Mutations in a minibinder against ribosomal protein uL11

The target is large ribosomal subunit protein uL11 from Amniota, possibly a single domain of it.

Target sequence: MPPKFDPTEVKVVKHSGSVSFDEIVNIARQMRHRSLARELSGTIKEILGTAQSVGCSIDGRHPHDIIDDINSGAIECPAS

Starting binder sequence: SREFIGRMVLELAEVVRELLSKKSPKEIRKILHKIVRDDASGRDARILFFKADATLALLSIPKEKEDAANN

Modelled complex:
């Protein structure tokens, strides 16, 4: 049977590069008034969730890993 | 409706990728919001309006950060 993991048909749904965490914070600040979150860190996590959905990486890491670090306190987000 | 929101985000992302070279971000945003308005309602629409704006912002970032001066 032919293998289903043929790399020549890789879907190009991911962002072609990495987004910096600083850019994520910048977007969060611009969108804070549209967010249901009470703190900027919550807005940042909302944007990281969207990045995960569209296939962007953050400084070469998966967005979910960044979210986990924010939740654990390993990464400290600006209050504003 | 989590599956629906996920599928919609992927569709919105594809629309952005197609249109970034053709239309201004403002025009793209209007198109994304129309898609959300036409296909979603209530709580799902509110979530998707935010995710549409986030998707557009994320995909609009230039990828040239790798060539920034490292000196």
């Amino acid at each position: 049977m032919p293998p289903k993991f043929d790399p020549t048909e890789v879907k190009v749904v991911k962002h072609s590069g990495s987004v910096s965490f600083d850019e994520i914070v910048n977007i969060a600040r611009q969108m804070r008034h549209r967010s249901l979150a009470r703190e900027l860190s919550g807005t940042i996590k909302e944007i990281l969730g969207t990045a995960q959905s569209v296939g962007c990486s953050i400084d070469g890491r998966h967005p979910h890993d960044i979210i986990d670090d924010i939740n654990s306190g390993a990464i400290e987000c600006p209050a504003s | 409706s989590r599956e629906f929101i996920g599928r919609m985000v992927l569709e919105l992302a594809e629309v952005v990728r197609e249109l970034l070279s053709k239309k201004s971000p403002k025009e793209i945003r209007k198109i994304l919001h129309k898609i959300v308005r036409d296909d979603a309602s209530g709580r799902d629409a509110r979530i998707l309006f935010f995710k549409a704006d986030a998707t557009l912002a994320l995909l609009s970032i230039p990828k040239e950060k790798e060539d920034a001066a490292n000196n």

Every structure and binding outcome here is a computed prediction, with no measured affinity behind it.

1. The first candidate carries p.Arg17Tyr/p.Asp53Leu. Predicted binding is greatly reduced against the reference, meaning the best design so far, here the starting binder. Binder Arg17 normally hydrogen-bonds to the backbone of target Val54, while binder Asp53 touches target Met31 and forms a salt bridge with target Arg34. Losing either polar link could be costly, but the candidate cannot be placed reliably on the target. Neither mutation is kept.

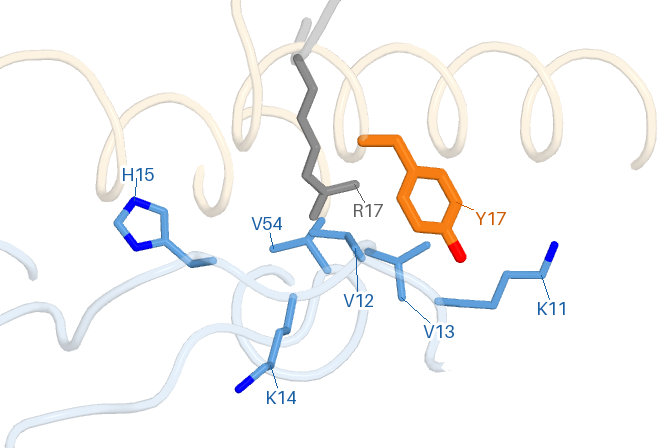
Mutation p.Arg17Tyr overlaid on the reference pose, with the old side chain gray, the new one orange and target residues, including Lys14, His15 and Val54, blue. Throughout, dashed lines are the polar contacts of just the one model drawn; some don't hold up in repeat predictions, and the text doesn't count them.

2. With p.Glu11Tyr/p.Leu58Ile, predicted binding is essentially unchanged, and the reference stays. Binder Leu58 rests against target Ile27, Ile47, Thr50 and Ala51; isoleucine exchanges Ile27 for target Cys56. Binder Tyr11, unlike the glutamate, reaches target Phe5 and hydrogen-bonds to its backbone, and the pose shifts. A gain at one position may mask a loss at the other.

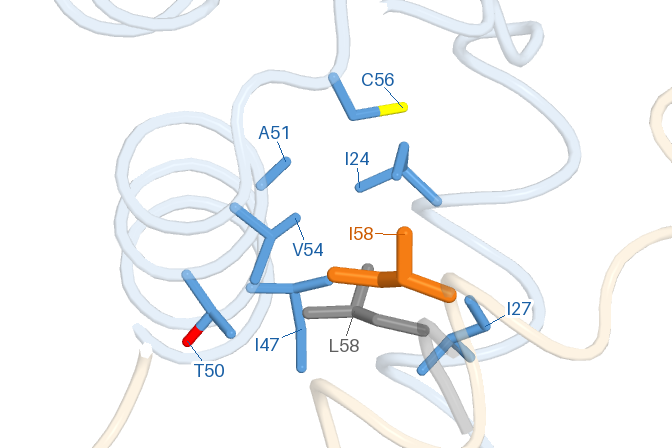
Mutation p.Leu58Ile among target Ile27, Ile47, Thr50, Ala51 and Cys56.

3. Next comes p.Leu58Met/p.Ile61Glu, and predicted binding is sharply reduced. No dependable pose emerges, and the pair is discarded. In the reference, binder Ile61 lies against target Val19, Glu23 and Ile27, so glutamate would plausibly bring negative charge beside both nonpolar groups and another acid. Methionine may also fit the neighboring site less well than binder Leu58.

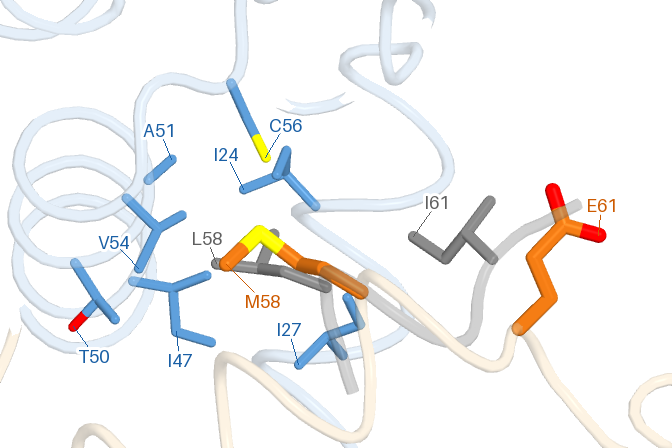
Mutations p.Leu58Met/p.Ile61Glu overlaid on the reference pose, with target Ile24, Ile27, Ile47 and Thr50.

4. For p.Glu14Asp/p.Pro62Ile, predicted binding is improved, making this the reference. Binder Pro62, in helix 3, has no lasting contact, whereas isoleucine meets target Gly17, Val19 and Cys56. Binder Phe50, Leu58 and Leu59 also gain target Thr43, Val19 and Val54, respectively. Neither acid at binder position 14 engages the target steadily, so better packing along helix 3 is the likelier cause.

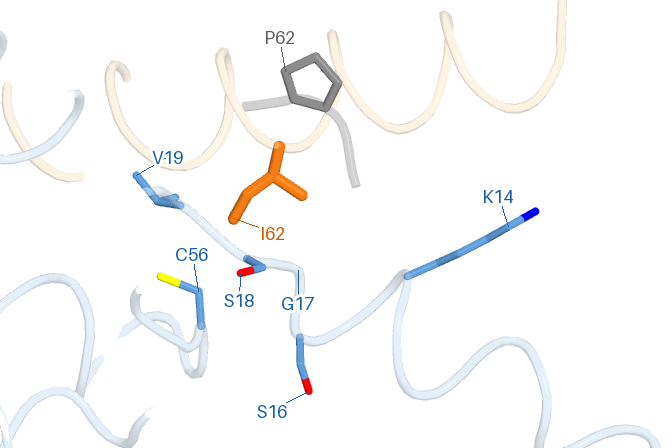
Mutation p.Pro62Ile near target Gly17, Val19 and Cys56, with the old binder overlaid on the new pose.

5. The pair p.Val15Ile/p.Ile62Pro gives reduced predicted binding and is dropped. Restoring proline removes the packing at binder position 62, and the pose moves. Binder Leu58 and Leu59 lose their recent gains, and binder Lys65 loses a salt bridge to target Glu23, although binder Ile61 picks up target Val19. Binder position 15 makes no stable contact either way, which again points toward position 62.

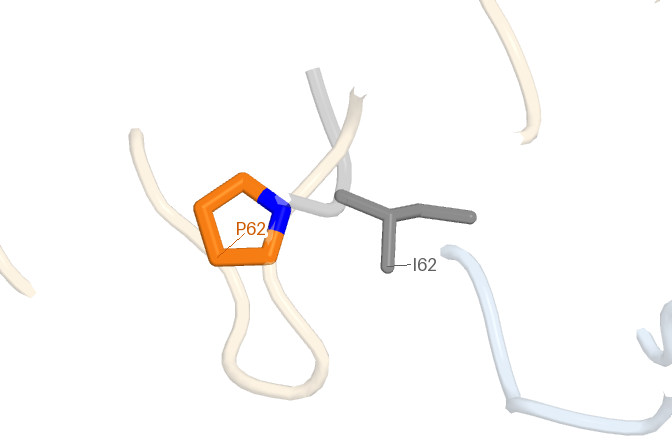
Mutation p.Ile62Pro, with the old binder overlaid on the new pose and no target residue near enough to draw.

6. With p.Arg29Lys/p.Leu58His, predicted binding is strongly reduced, so the reference stands. Binder His58 hydrogen-bonds to the backbone of target Ile47 but lacks leucine's packing against target Val19, Ile27 and Ile47; binder Ile62 also leaves Val19. A polar ring probably suits this hydrophobic patch poorly. Replacing binder Arg29 removes a close approach to the like-charged target Arg34, but any benefit is outweighed.

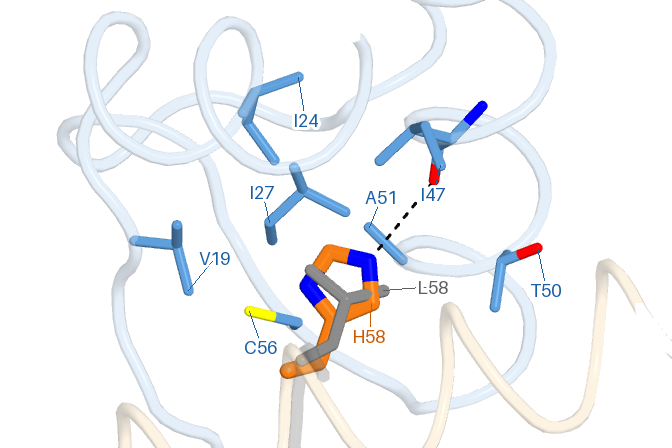
Mutation p.Leu58His among target Val19, Ile27, Ile47, Thr50 and Ala51.

7. Candidate p.Arg46Tyr/p.Ile62Tyr leaves predicted binding about unchanged and is not adopted. Binder Tyr62 keeps isoleucine's partners, adds target His15 and Ser18, and hydrogen-bonds to the backbones of target Gly17 and Ser57. However, binder Leu59 leaves target Val54, binder Lys65 loses a hydrogen bond to the target Ser18 backbone, and binder position 46 stops grazing target Leu36. Gains and losses seem to cancel.

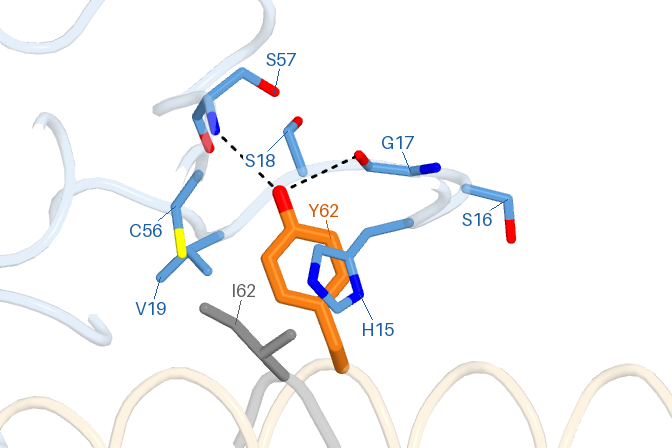
Mutation p.Ile62Tyr beside target His15, Gly17, Ser18, Val19, Cys56 and Ser57.

8. When the mutations are p.Phe49Met/p.Ile62Thr, predicted binding is improved, and both enter the reference. Binder Thr62 sits against target Ser16 and Gly17 and hydrogen-bonds to the Ser16 backbone, while binder Ile61 takes over target Val19. A small hydroxyl-bearing side chain may suit this loop. At binder position 49, methionine gives up phenylalanine's faint touch on target Arg34; its share in the result cannot be separated.

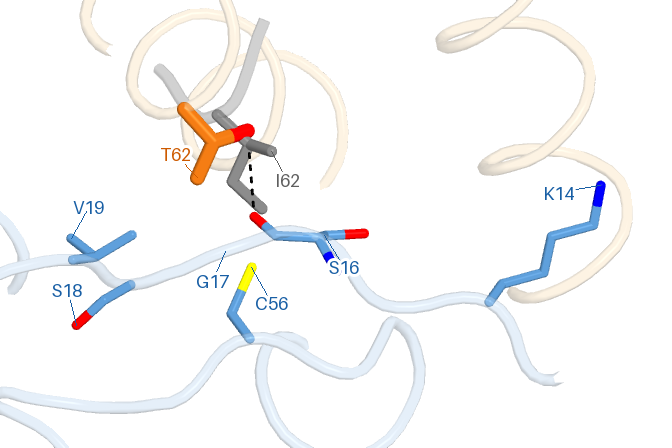
Mutation p.Ile62Thr beside target Ser16, Gly17, Val19 and Cys56.

9. For p.Leu10Gln/p.Ala54His, predicted binding is reduced, and neither is retained. Binder Ala54 fits against target Met31 and Thr50. Histidine adds target Glu46 and Ile47 and a hydrogen bond to Thr50, but binder Phe50 loses target Met31, Ser35 and Thr43, suggesting that the larger residue crowds its neighbor. Binder Gln10 turns a light touch on target Ser53 into a backbone hydrogen bond without rescuing the candidate.

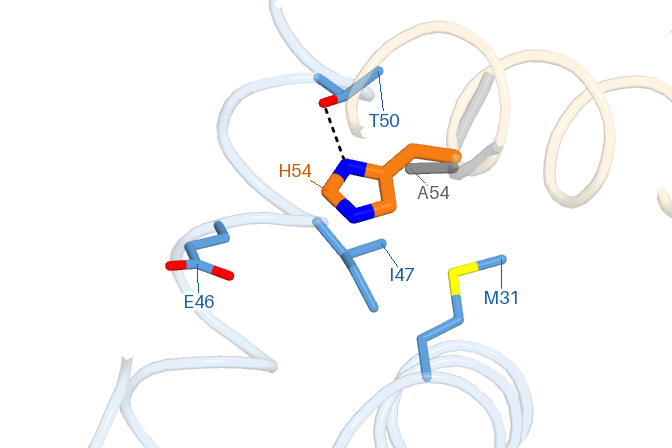
Mutation p.Ala54His with target Met31, Glu46, Ile47 and Thr50.

10. Introducing p.Val36Ile/p.Thr62Ile reduces predicted binding, leaving the reference in place. Binder Ile62 returns to target Gly17, Val19 and Cys56, giving up the hydrogen bond to target Ser16. Binder Leu59 regains target Val54, while binder Ile61 loses target Val19. Since binder position 36, in helix 2, has no persistent contact, threonine appears preferable at 62 in this background.

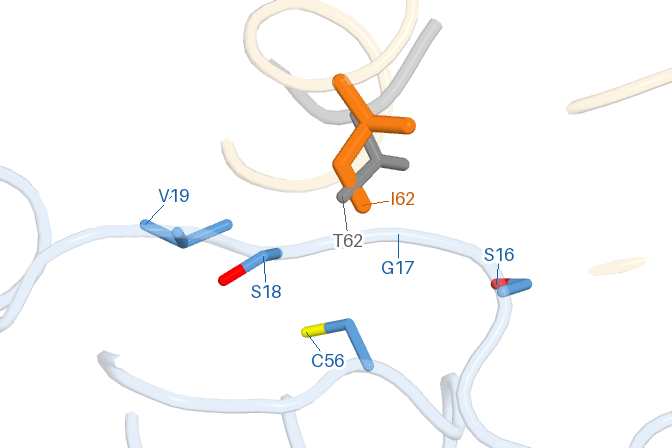
Mutation p.Thr62Ile near target Ser16, Gly17, Val19 and Cys56.

11. In helix 1, p.Val9His/p.Arg17Leu leaves predicted binding greatly reduced and is set aside. Binder Arg17 lies against target Lys14 and hydrogen-bonds to target Ser16 and the Val54 backbone. Leucine's side chain cannot make those bonds and meets target His15 instead. Binder His9 also loses valine's glancing contact with target Ser53 and Val54. Together with candidate 1, this suggests that the arginine matters, though it is never changed alone.

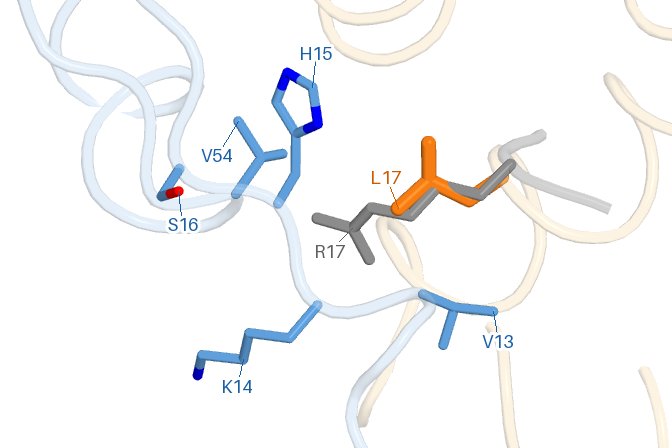
Mutation p.Arg17Leu with target Lys14, His15, Ser16 and Val54.

12. With p.Ala54Val/p.Thr55Ile, predicted binding is roughly unchanged, and the reference holds. Binder Val54 adds target Ile47, binder Ile55 adds target Thr50, and binder Lys51 gains a hydrogen bond to that threonine. Meanwhile binder Phe50 loses target Thr43 and Ile47, and binder Leu58 loses target Thr50. The extra bulk seems merely to redistribute the packing.

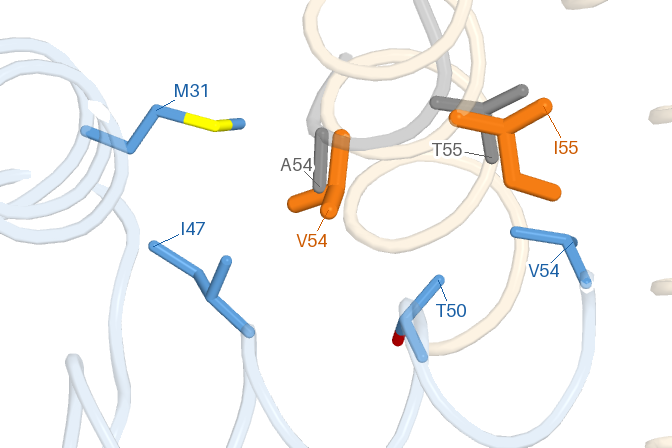
Mutations p.Ala54Val/p.Thr55Ile facing target Met31, Ile47, Thr50 and Val54.

13. Now p.Leu58Ile/p.Leu59Ile: predicted binding is sharply reduced, so both leucines stay. Binder Ile58 reaches target Cys56 but loses target Val19 and Ile27, and binder Phe50 loses target Thr43. Binder Ile59 meets target Val54, where leucine only brushes target Ser16 and Cys56. Branching near the backbone may fit poorly here. Candidate 2 tolerates Ile58, however, so the companion mutation or the background probably matters too.

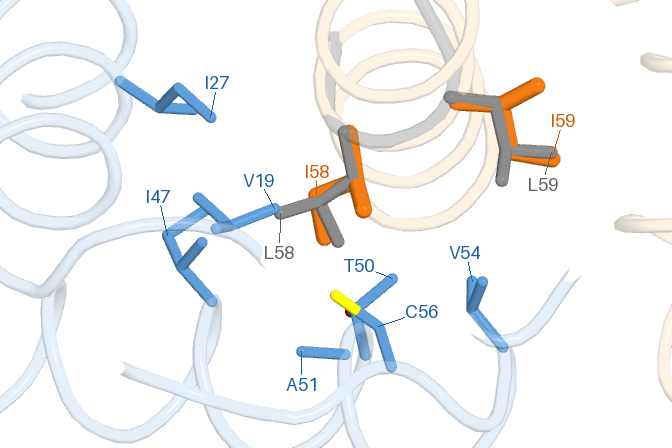
Mutations p.Leu58Ile/p.Leu59Ile among target Val19, Ile27, Thr50, Val54 and Cys56.

14. Candidate p.Leu59Phe/p.Thr62Ile shows improved predicted binding and becomes the reference. Binder Phe59 replaces leucine's marginal contacts with packing against target Val54 and Cys56. Binder Ile62 covers target Gly17 and Val19, although backbone hydrogen bonds to target Ser16 and Ser18, from binder Thr62 and Lys65, disappear. Because the same change at 62 accompanies a reduction in candidate 10, the aromatic ring likely drives the gain, alone or together with isoleucine.

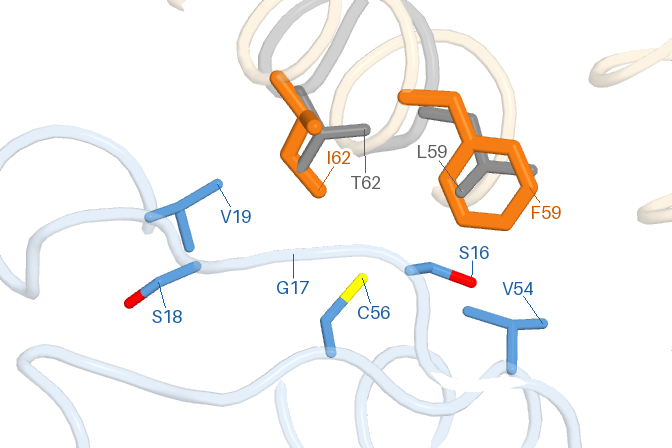
Mutations p.Leu59Phe/p.Thr62Ile beside target Gly17, Val19, Val54 and Cys56.

15. After p.Thr55Ser/p.Lys65Leu, predicted binding is strongly reduced, and the pair is rejected. Binder Leu65 trades the salt bridge with target Glu23 for packing against target His15, Ser18 and Val19. The pose shifts and new contacts form elsewhere, but binder Ala54 leaves target Met31 and binder Leu58 leaves target Val19 and Ile27. Binder Ser55 skims the target just as threonine does, so losing the lysine is the likelier cause.

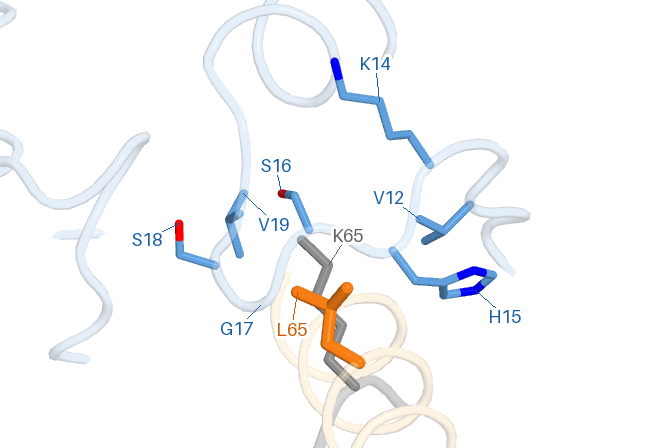
Mutation p.Lys65Leu near target His15, Ser18 and Val19, with the old binder overlaid on the new pose.

16. For p.Glu3Tyr/p.Ile62Phe, predicted binding is reduced, and the reference remains. Binder Phe62 keeps target Gly17 but swaps target Val19 for Ser16. Binder Arg17 loses its hydrogen bond to target Val54, and binder Phe59 loses target Cys56; binder position 3 has no regular partner either way. The ring may disturb its neighbors without the compensating hydrogen bonds that tyrosine makes in candidate 7.

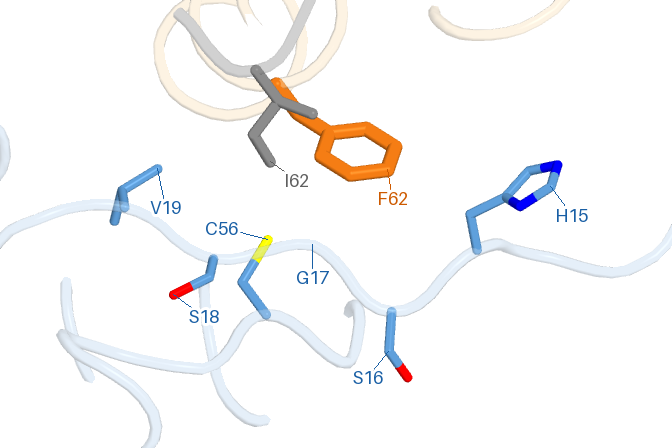
Mutation p.Ile62Phe beside target Ser16, Gly17, Val19 and Cys56.

17. With p.Met49Leu/p.Thr55Ile, predicted binding is practically unchanged, so neither is carried forward. Both residues at binder position 49 only graze target Arg34. Binder Ile55 sits more fully against target Thr50 and Val54 than threonine does, and the contacts do not explain why this brings no gain.

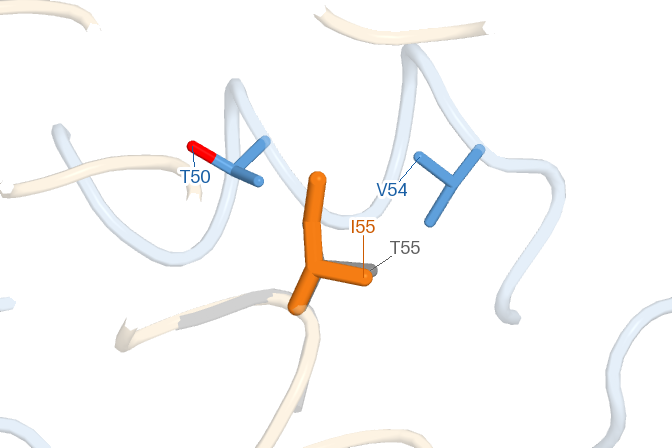
Mutation p.Thr55Ile facing target Thr50 and Val54.

The best design overall is candidate 14, whose predicted binding is greatly improved over the start and whose interface is modelled with confidence. Its net mutations are p.Glu14Asp/p.Phe49Met/p.Leu59Phe/p.Pro62Ile.

Final binder sequence: SREFIGRMVLELADVVRELLSKKSPKEIRKILHKIVRDDASGRDARILMFKADATLALFSIIKEKEDAANN

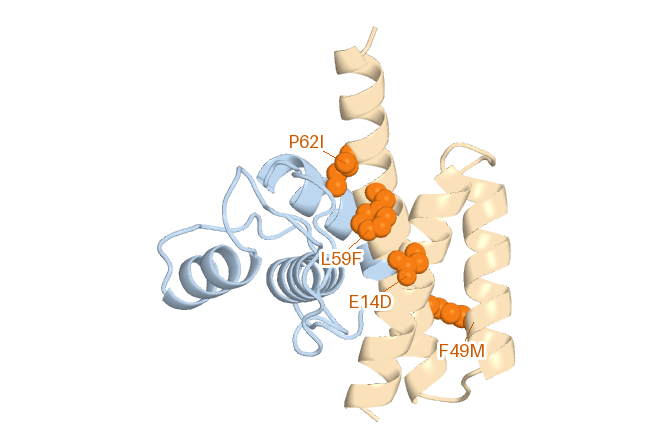
The whole final complex, with the target pale blue, the binder pale orange and side chains that differ from the start as orange spheres.

For this target, the predictions favor a hydrophobic face on binder helix 3. Binder Phe50 spreads over target Met31, Arg34, Ser35, Thr43, Glu46 and Ile47, while binder Leu58 and Ile61 cover the patch around target Val19 and Ile27. Between them sit the small binder Ala54 and Ala57; valine appears tolerated at 54. An aromatic ring at binder position 59 is favored against target Val54 and Cys56. Binder position 62 should engage the loop around target Gly17, with threonine favored alongside binder Leu59, and isoleucine serving alongside Phe59.

Around this core, the predictions favor keeping the polar links: binder Arg17 to the target Val54 backbone, binder Asp53 to target Arg34, and binder Lys65 to target Glu23. They argue against replacing these with hydrophobic residues and, in the binder, against histidine at 54 or 58, glutamate at 61, proline or phenylalanine at 62, and paired isoleucines at 58 and 59. Since the mutations come in pairs, each of these preferences is an inference. Throughout, new contacts bring little predicted benefit when they displace the packing of binder Phe50 or Leu58.